Shaping a helical minibinder against FlgN

An aspartate on one helix of FlgN, a flagellar biosynthesis protein from Paenibacillus, meets the very tip of the starting binder. From there, the two helices of this 63-residue design lie along the target's own helices.

Target sequence: MSMTGMIEILQQQLNLYERLLVCEEEKKPLILANEVVKLNVLTQKEKLLTAQADELETNRLLMTARHFKELGFRNRSGILSDLIKSVNHPEEKRQLMEMHESLTRVLTRLKQINEENQMLIQQSLDFVNFSISLMVEDPNEDVTYQHPMSTNYGNKRNWYDSRA

Starting binder: MIFERLWRILKAQFAVFLMIQELKEDRPSPPSPEPPPEARELFREVAEENDEFWDEFEEEELE

Computed backbone of the complex, before any changes:
């Protein structure tokens, strides 16, 4: 059985994961600069990339299952390393091993960058909470207040509204 | 669908970021504002889901 189709799918996955990685890498400066619109554009691009990634993963799993069925093996998981072990053709095995290493590297990096972006968002949240704490001299109140332009009961706001 | 789940996490991360920016810019300065517990809770949930996703992903995809 030729591995040409499998290698093509793996290359398409690699290209796609590299595009996801670029998106996640580009997010970091946008998060730091509070570039909401540009960050939204990247997030929408990731929507399309992740949908395509699911299609490729489904195709990879189907081709893997076809490969093992043709070899007479019992139902196996879609683990790429198991597929590589079953391939006897030296050049195909070498190409698959190279693809596996490349996919592992890109996906590991993607995880790392995604976790870094999550940490940056956490830091931004912590900064907002700290800044709010500094502005509130005595946060002993849990009552809901109405916005100054709201129709709801300005009576309670008279003391506060004197600063507007 | 592994990457649909990733997309949900990425979308949720952006939603938390957007909520934080709204807190910085549009919030009137009331005398005693509550901390934004919704943003902190949402972030914690997203962070937990992201950690679970990557743990499962490493077991299934990086082998």

All structures and outcomes here are computed, and none has been tested in the laboratory. Each mutant is compared with the baseline, the best design so far. Substitutions always refer to the binder and come in groups, so explanations are inferences.

What do F14K, A39R and F43N do? They are expected to hurt badly, and no reliable bound structure emerges. In the baseline, F14 rests on target L39 and N40, A39 grazes L125, and F43 covers Q118, I121, Q122 and L125. Putting charged or polar groups against these partly greasy surfaces probably costs packing.

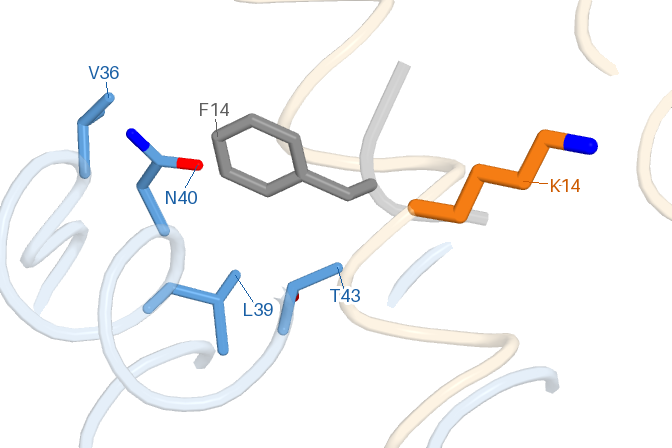
F14K laid onto the earlier pose near target V36, L39, N40 and T43, with the old side chain gray, the new one orange and target residues blue. Throughout, dashed lines are the polar contacts of just the one model drawn; a bond that most other predictions lack is treated as absent in the text.

How does a mutant with F17I, P33W and W54D fare? Predicted affinity decreases sharply, leaving the pose uncertain. Binder F17 normally sits among target I31, N34, V36 and L39, and P33 touches V136. Binder W54 lies on L110, K111 and N114 and hydrogen-bonds to N114. Isoleucine and aspartate likely cannot cover what the two rings do.

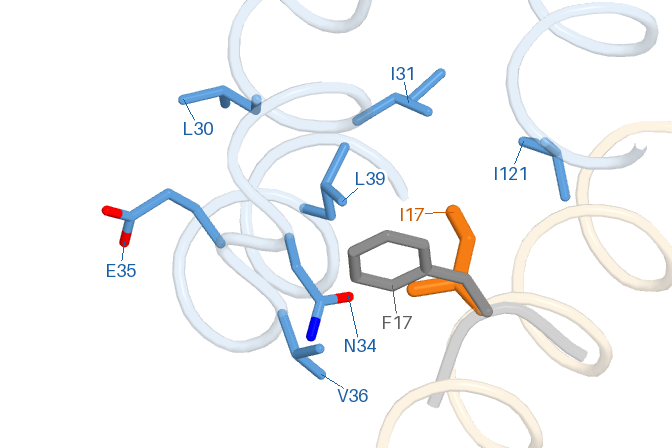
F17I beside target I31, N34, V36, L39 and I121.

What about F3W, Q13R and I20L? The calculation strongly disfavors them and cannot place the binder reliably. Baseline F3 fits against target Y17, T50, A53 and D54, Q13 hydrogen-bonds to N114 and Q118, and I20 meets I121, S124 and L125. The bulkier tryptophan or arginine may not fit.

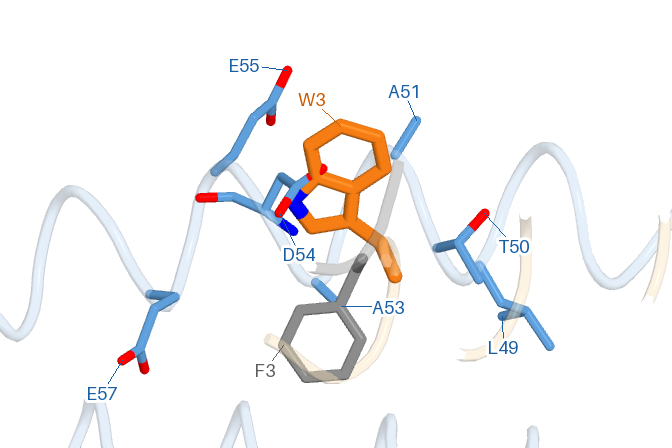
F3W laid onto the earlier pose near target T50, A53, D54 and E57.

What follows from K11Q, R44E and E60R? They are predicted to be helpful, and this mutant becomes the baseline. Position 11 only brushes target T43 before and after, while 44 and 60 make no lasting target contact. Binder F14 newly reaches V36, but the changed residues' own contacts do not explain the gain.

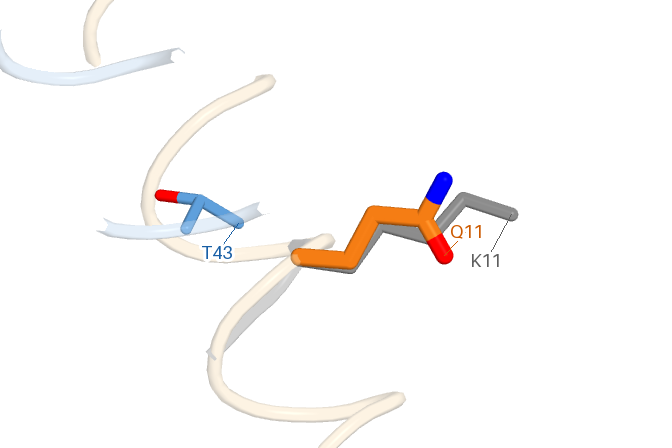
K11Q next to target T43.

Where do F3V, I20M, P30T and A47F lead? The result is expected to be a much weaker binder. V3 loses target Y17 and picks up E57, M20 adds I121, and position 30 stays clear of the target. F47 spreads over Q118, I121 and Q122, where alanine only grazed Q118. The pose shifts, binder F43 loses Q118, and I2 loses its backbone hydrogen bond to D54. The new ring may crowd an occupied patch.

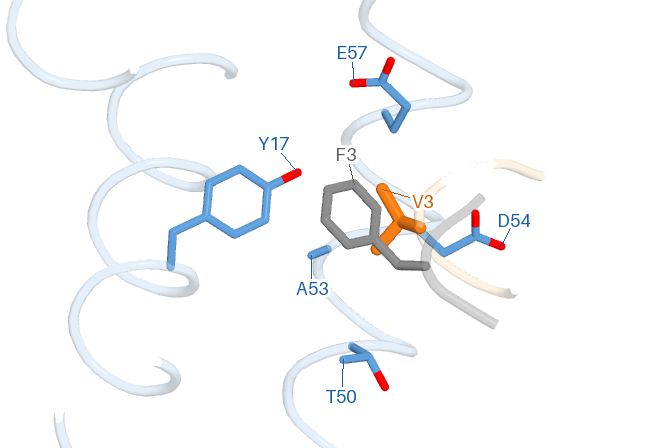
F3V with target Y17, T50, A53, D54 and E57.

What is the effect of L10I, L23F and P28A? They are predicted to be harmless, and the baseline stands. I10 rests on target E46 as leucine did, F23 keeps V128 and adds I132, and A28 gives up a faint touch on M135. These positions seem to tolerate some change of nonpolar shape.

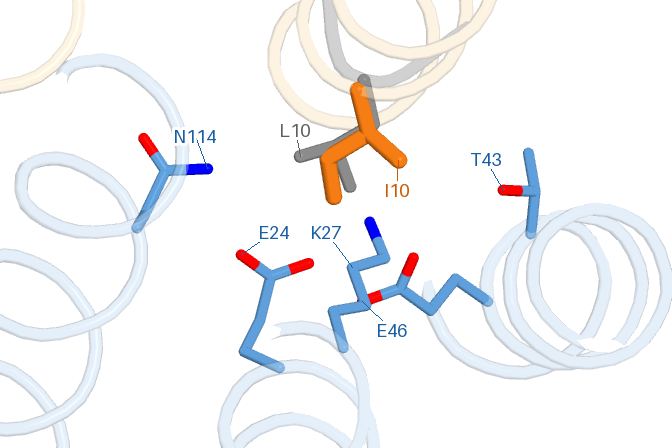
L10I near target E24, K27, T43, E46 and N114.

What happens with V16I, E22F, R40K and E63N? Predicted affinity hardly moves, so none is kept. I16 still meets target I121, and position 22 stays off the interface. K40 loses arginine's salt bridge to D126, while N63 keeps its hydrogen bonds to S81 but drops the one to H100. Neither lost link appears essential.

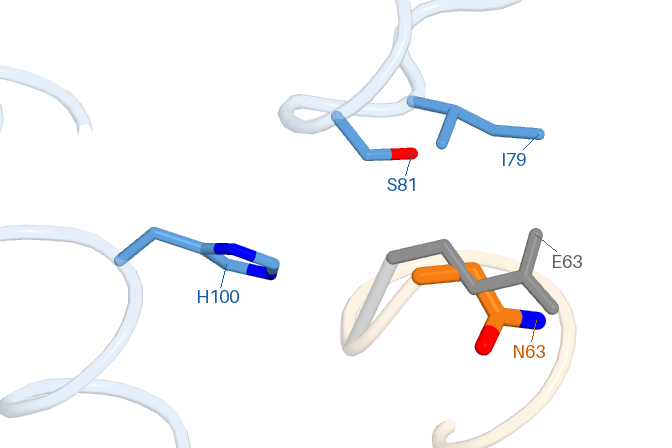
E63N with target I79, S81 and H100.

How are I2V, E22T and L62K judged? They are expected to hurt a great deal. V2 retains the backbone hydrogen bond to target D54, and T22 has no steady partner. K62 keeps T104 but leaves L107. A charge beside this largely nonpolar patch is a plausible cause.

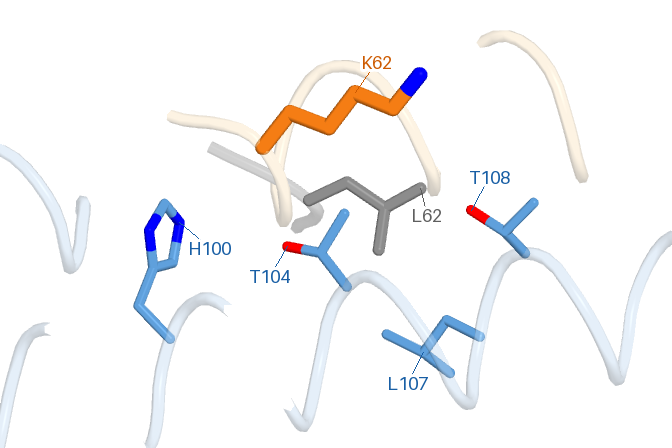
L62K near target H100, T104, L107 and T108.

What comes of I2L, E61F and L62I? Predicted affinity increases, and all three enter the baseline. L2 keeps the bond to target D54. Binder E61 had a salt bridge to target R60 but lay near the like charge of target E57. F61 instead lies against both, covers L107 and bonds through its backbone to H100. I62 lets go of L107 just as lysine did, but here the neighboring ring covers it. Trading repulsion for packing probably contributes to the gain.

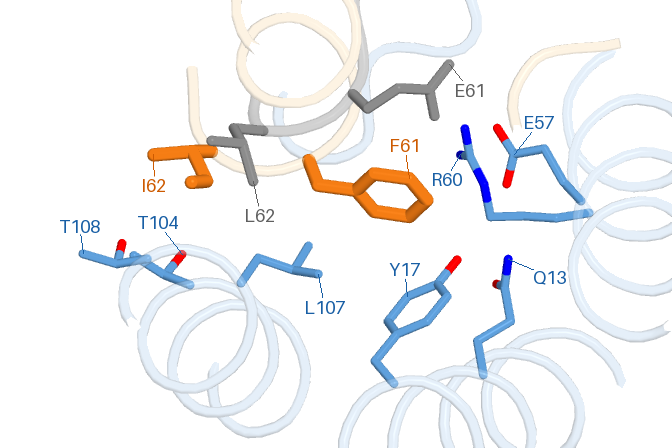
E61F and L62I with target E57, R60, T104 and L107.

How do Q13M, V16H and P37I turn out? They are predicted to be very harmful, with no dependable pose. Methionine cannot reproduce binder Q13's hydrogen bonds to target N114 and Q118, and histidine puts a polar ring where V16 met I121. P37 had only skimmed Y153. Both mutants that replace Q13 fare poorly, which suggests that its amide matters, though neither isolates it.

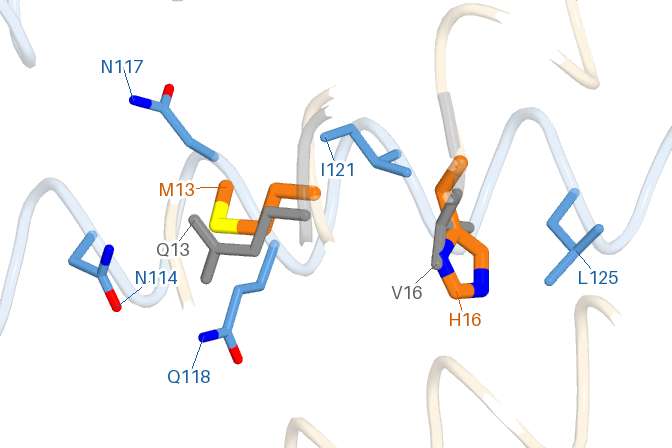
Q13M and V16H near target N114, Q118 and I121.

What results from F3M, I20V, P36L and F43M? This mutant is expected to be a stronger binder and takes over as the baseline. M3 keeps target Y17, T50, A53 and D54, and V20 keeps S124 and L125. L36 reaches N129, where proline had no stable contact. M43 holds Q118, Q122 and L125 but releases I121, which binder F17 now touches. Flexible methionines may settle more easily while preserving nonpolar cover.

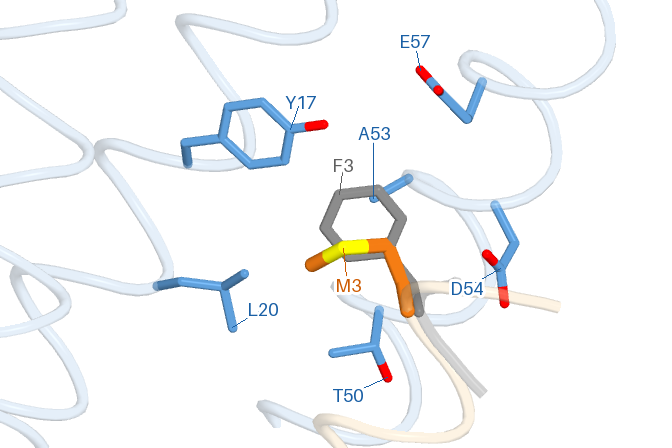
F3M with target Y17, T50, A53 and D54.

Where do R27P, R40Q and F57V leave the design? The calculation neither favors nor disfavors them, and they are set aside. P27 grazes target M135. Q40 escapes the like charge of R163 and hydrogen-bonds to Q122, but V57 loses Y17 while keeping L107. Gains and losses may cancel.

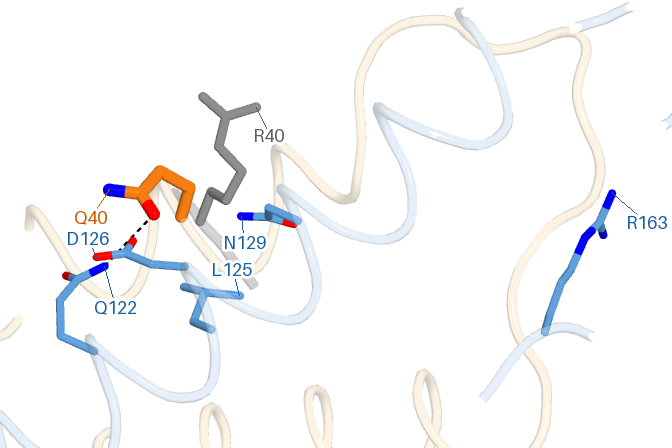
R40Q near target Q122, L125, D126 and R163.

What changes with E4D, L10W, P31A and I62L? Predicted affinity stays about level, as does the baseline. D4 keeps the backbone bond to target D54, A31 loses I132, and L62 stays on T104. W10 extends beyond E46 to L20 and E24, hydrogen-bonding to E24 and N114. There seems to be room for a large ring here, although the added contacts bring no net benefit in this combination.

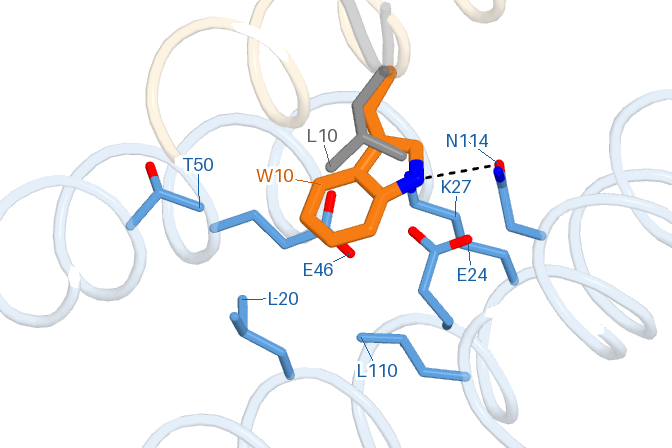
L10W with target L20, E24, E46 and N114.

What is the outcome of M1N, M3K and L10D? They are heavily disfavored by the calculation, and no trustworthy pose remains. M1 had rested on target D54. K3 brings a charge to the spot by Y17, T50 and A53, and D10 would put an acid next to E46. Burying one charge and repelling the other could both contribute.

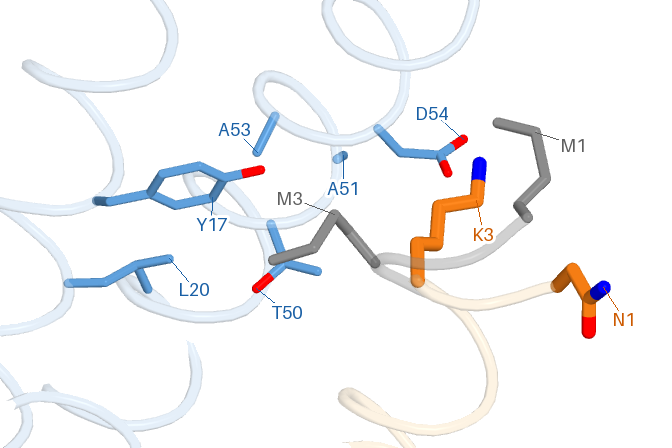
M3K and M1N near target Y17, T50, A53 and D54.

How does the design respond to M1Y, E58T and E59S? They are expected neither to help nor to hurt, and are not retained. Y1 bonds through its backbone to target D54, while binder E4 loses that bond and M3 slips off Y17 and T50. T58 gives up the salt bridge to K111, which appears dispensable, and S59 skims I79 as before.

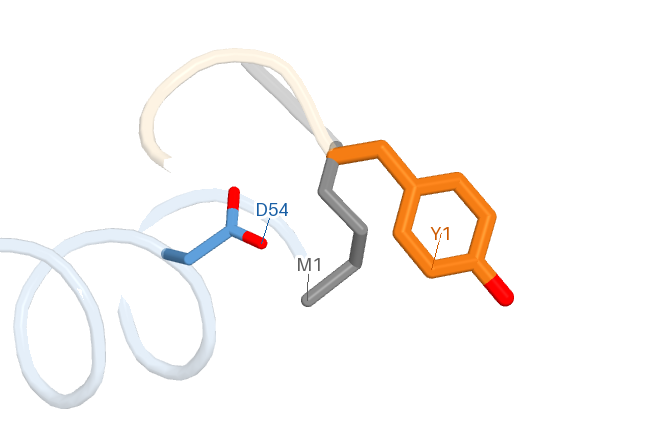
M1Y beside target D54.

And M1Y with L2F and Q21E? These are predicted to be harmless, with no gain to carry forward. Y1 only brushes target D54 and T58, F2 keeps the bond to D54, and M3 again leaves Y17 and T50. E21 loses glutamine's hydrogen bond to N34 but rests on N34 and V36, so that bond also looks optional.

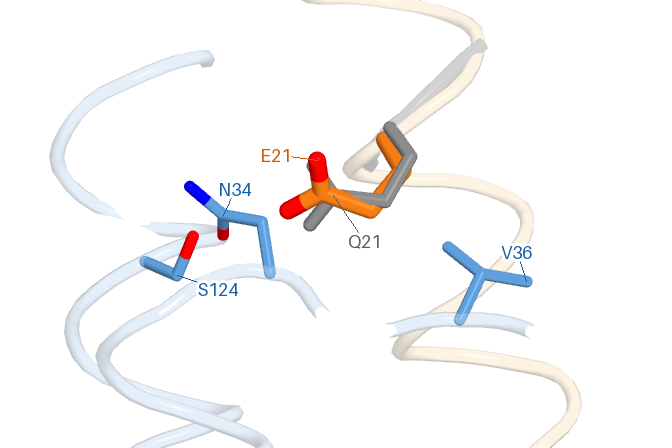
Q21E with target N34, V36 and S124.

The best design overall carries K11Q, R44E and E60R, then I2L, E61F and L62I, then F3M, I20V, P36L and F43M. Its predicted affinity is far above that of the start, and its interface is modelled with confidence. Binder R60, which had no steady contact when introduced, now forms a salt bridge with target E57.

Final binder: MLMERLWRILQAQFAVFLMVQELKEDRPSPPSPEPLPEARELMEEVAEENDEFWDEFEERFIE

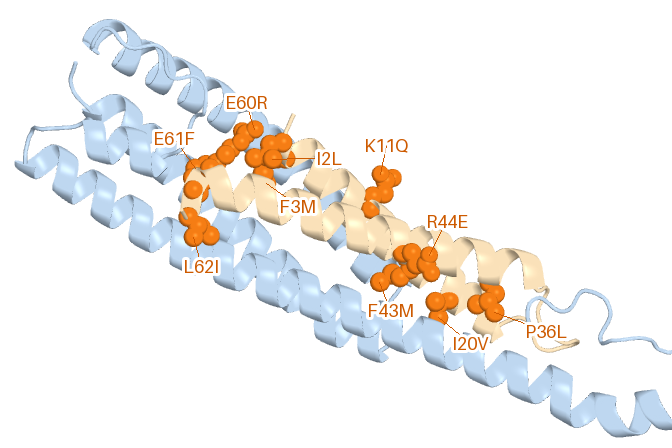
The final complex, with the target pale blue, the binder pale orange and side chains that differ from the start as orange spheres.

What does this target want from a binder? Along the first helix, the predictions favor backbone hydrogen bonds to target D54, methionine or phenylalanine at binder position 3, and an uncharged residue at 10 beside target E46. They favor phenylalanines at 14 and 17 against target V36 and L39, and compact branched side chains at 16 and 20 against I121 and L125. Along the second helix, they favor methionine or phenylalanine at 43, tryptophan at 54 over target L110 and K111, and phenylalanine at 61 over L107, with a nonpolar neighbor at 62. Between these patches, the binder's amides at 13 and 50 pair with target N114 and Q118.

The calculations disfavor mutants that put charge at binder positions 3, 10, 14, 54 or 62, replace Q13, or add bulk at 47, though each of these was tested only alongside other substitutions. Overall, they favor well-fitted nonpolar cover around the central hydrogen bonds, and depend less on the salt bridges to target D126 and K111.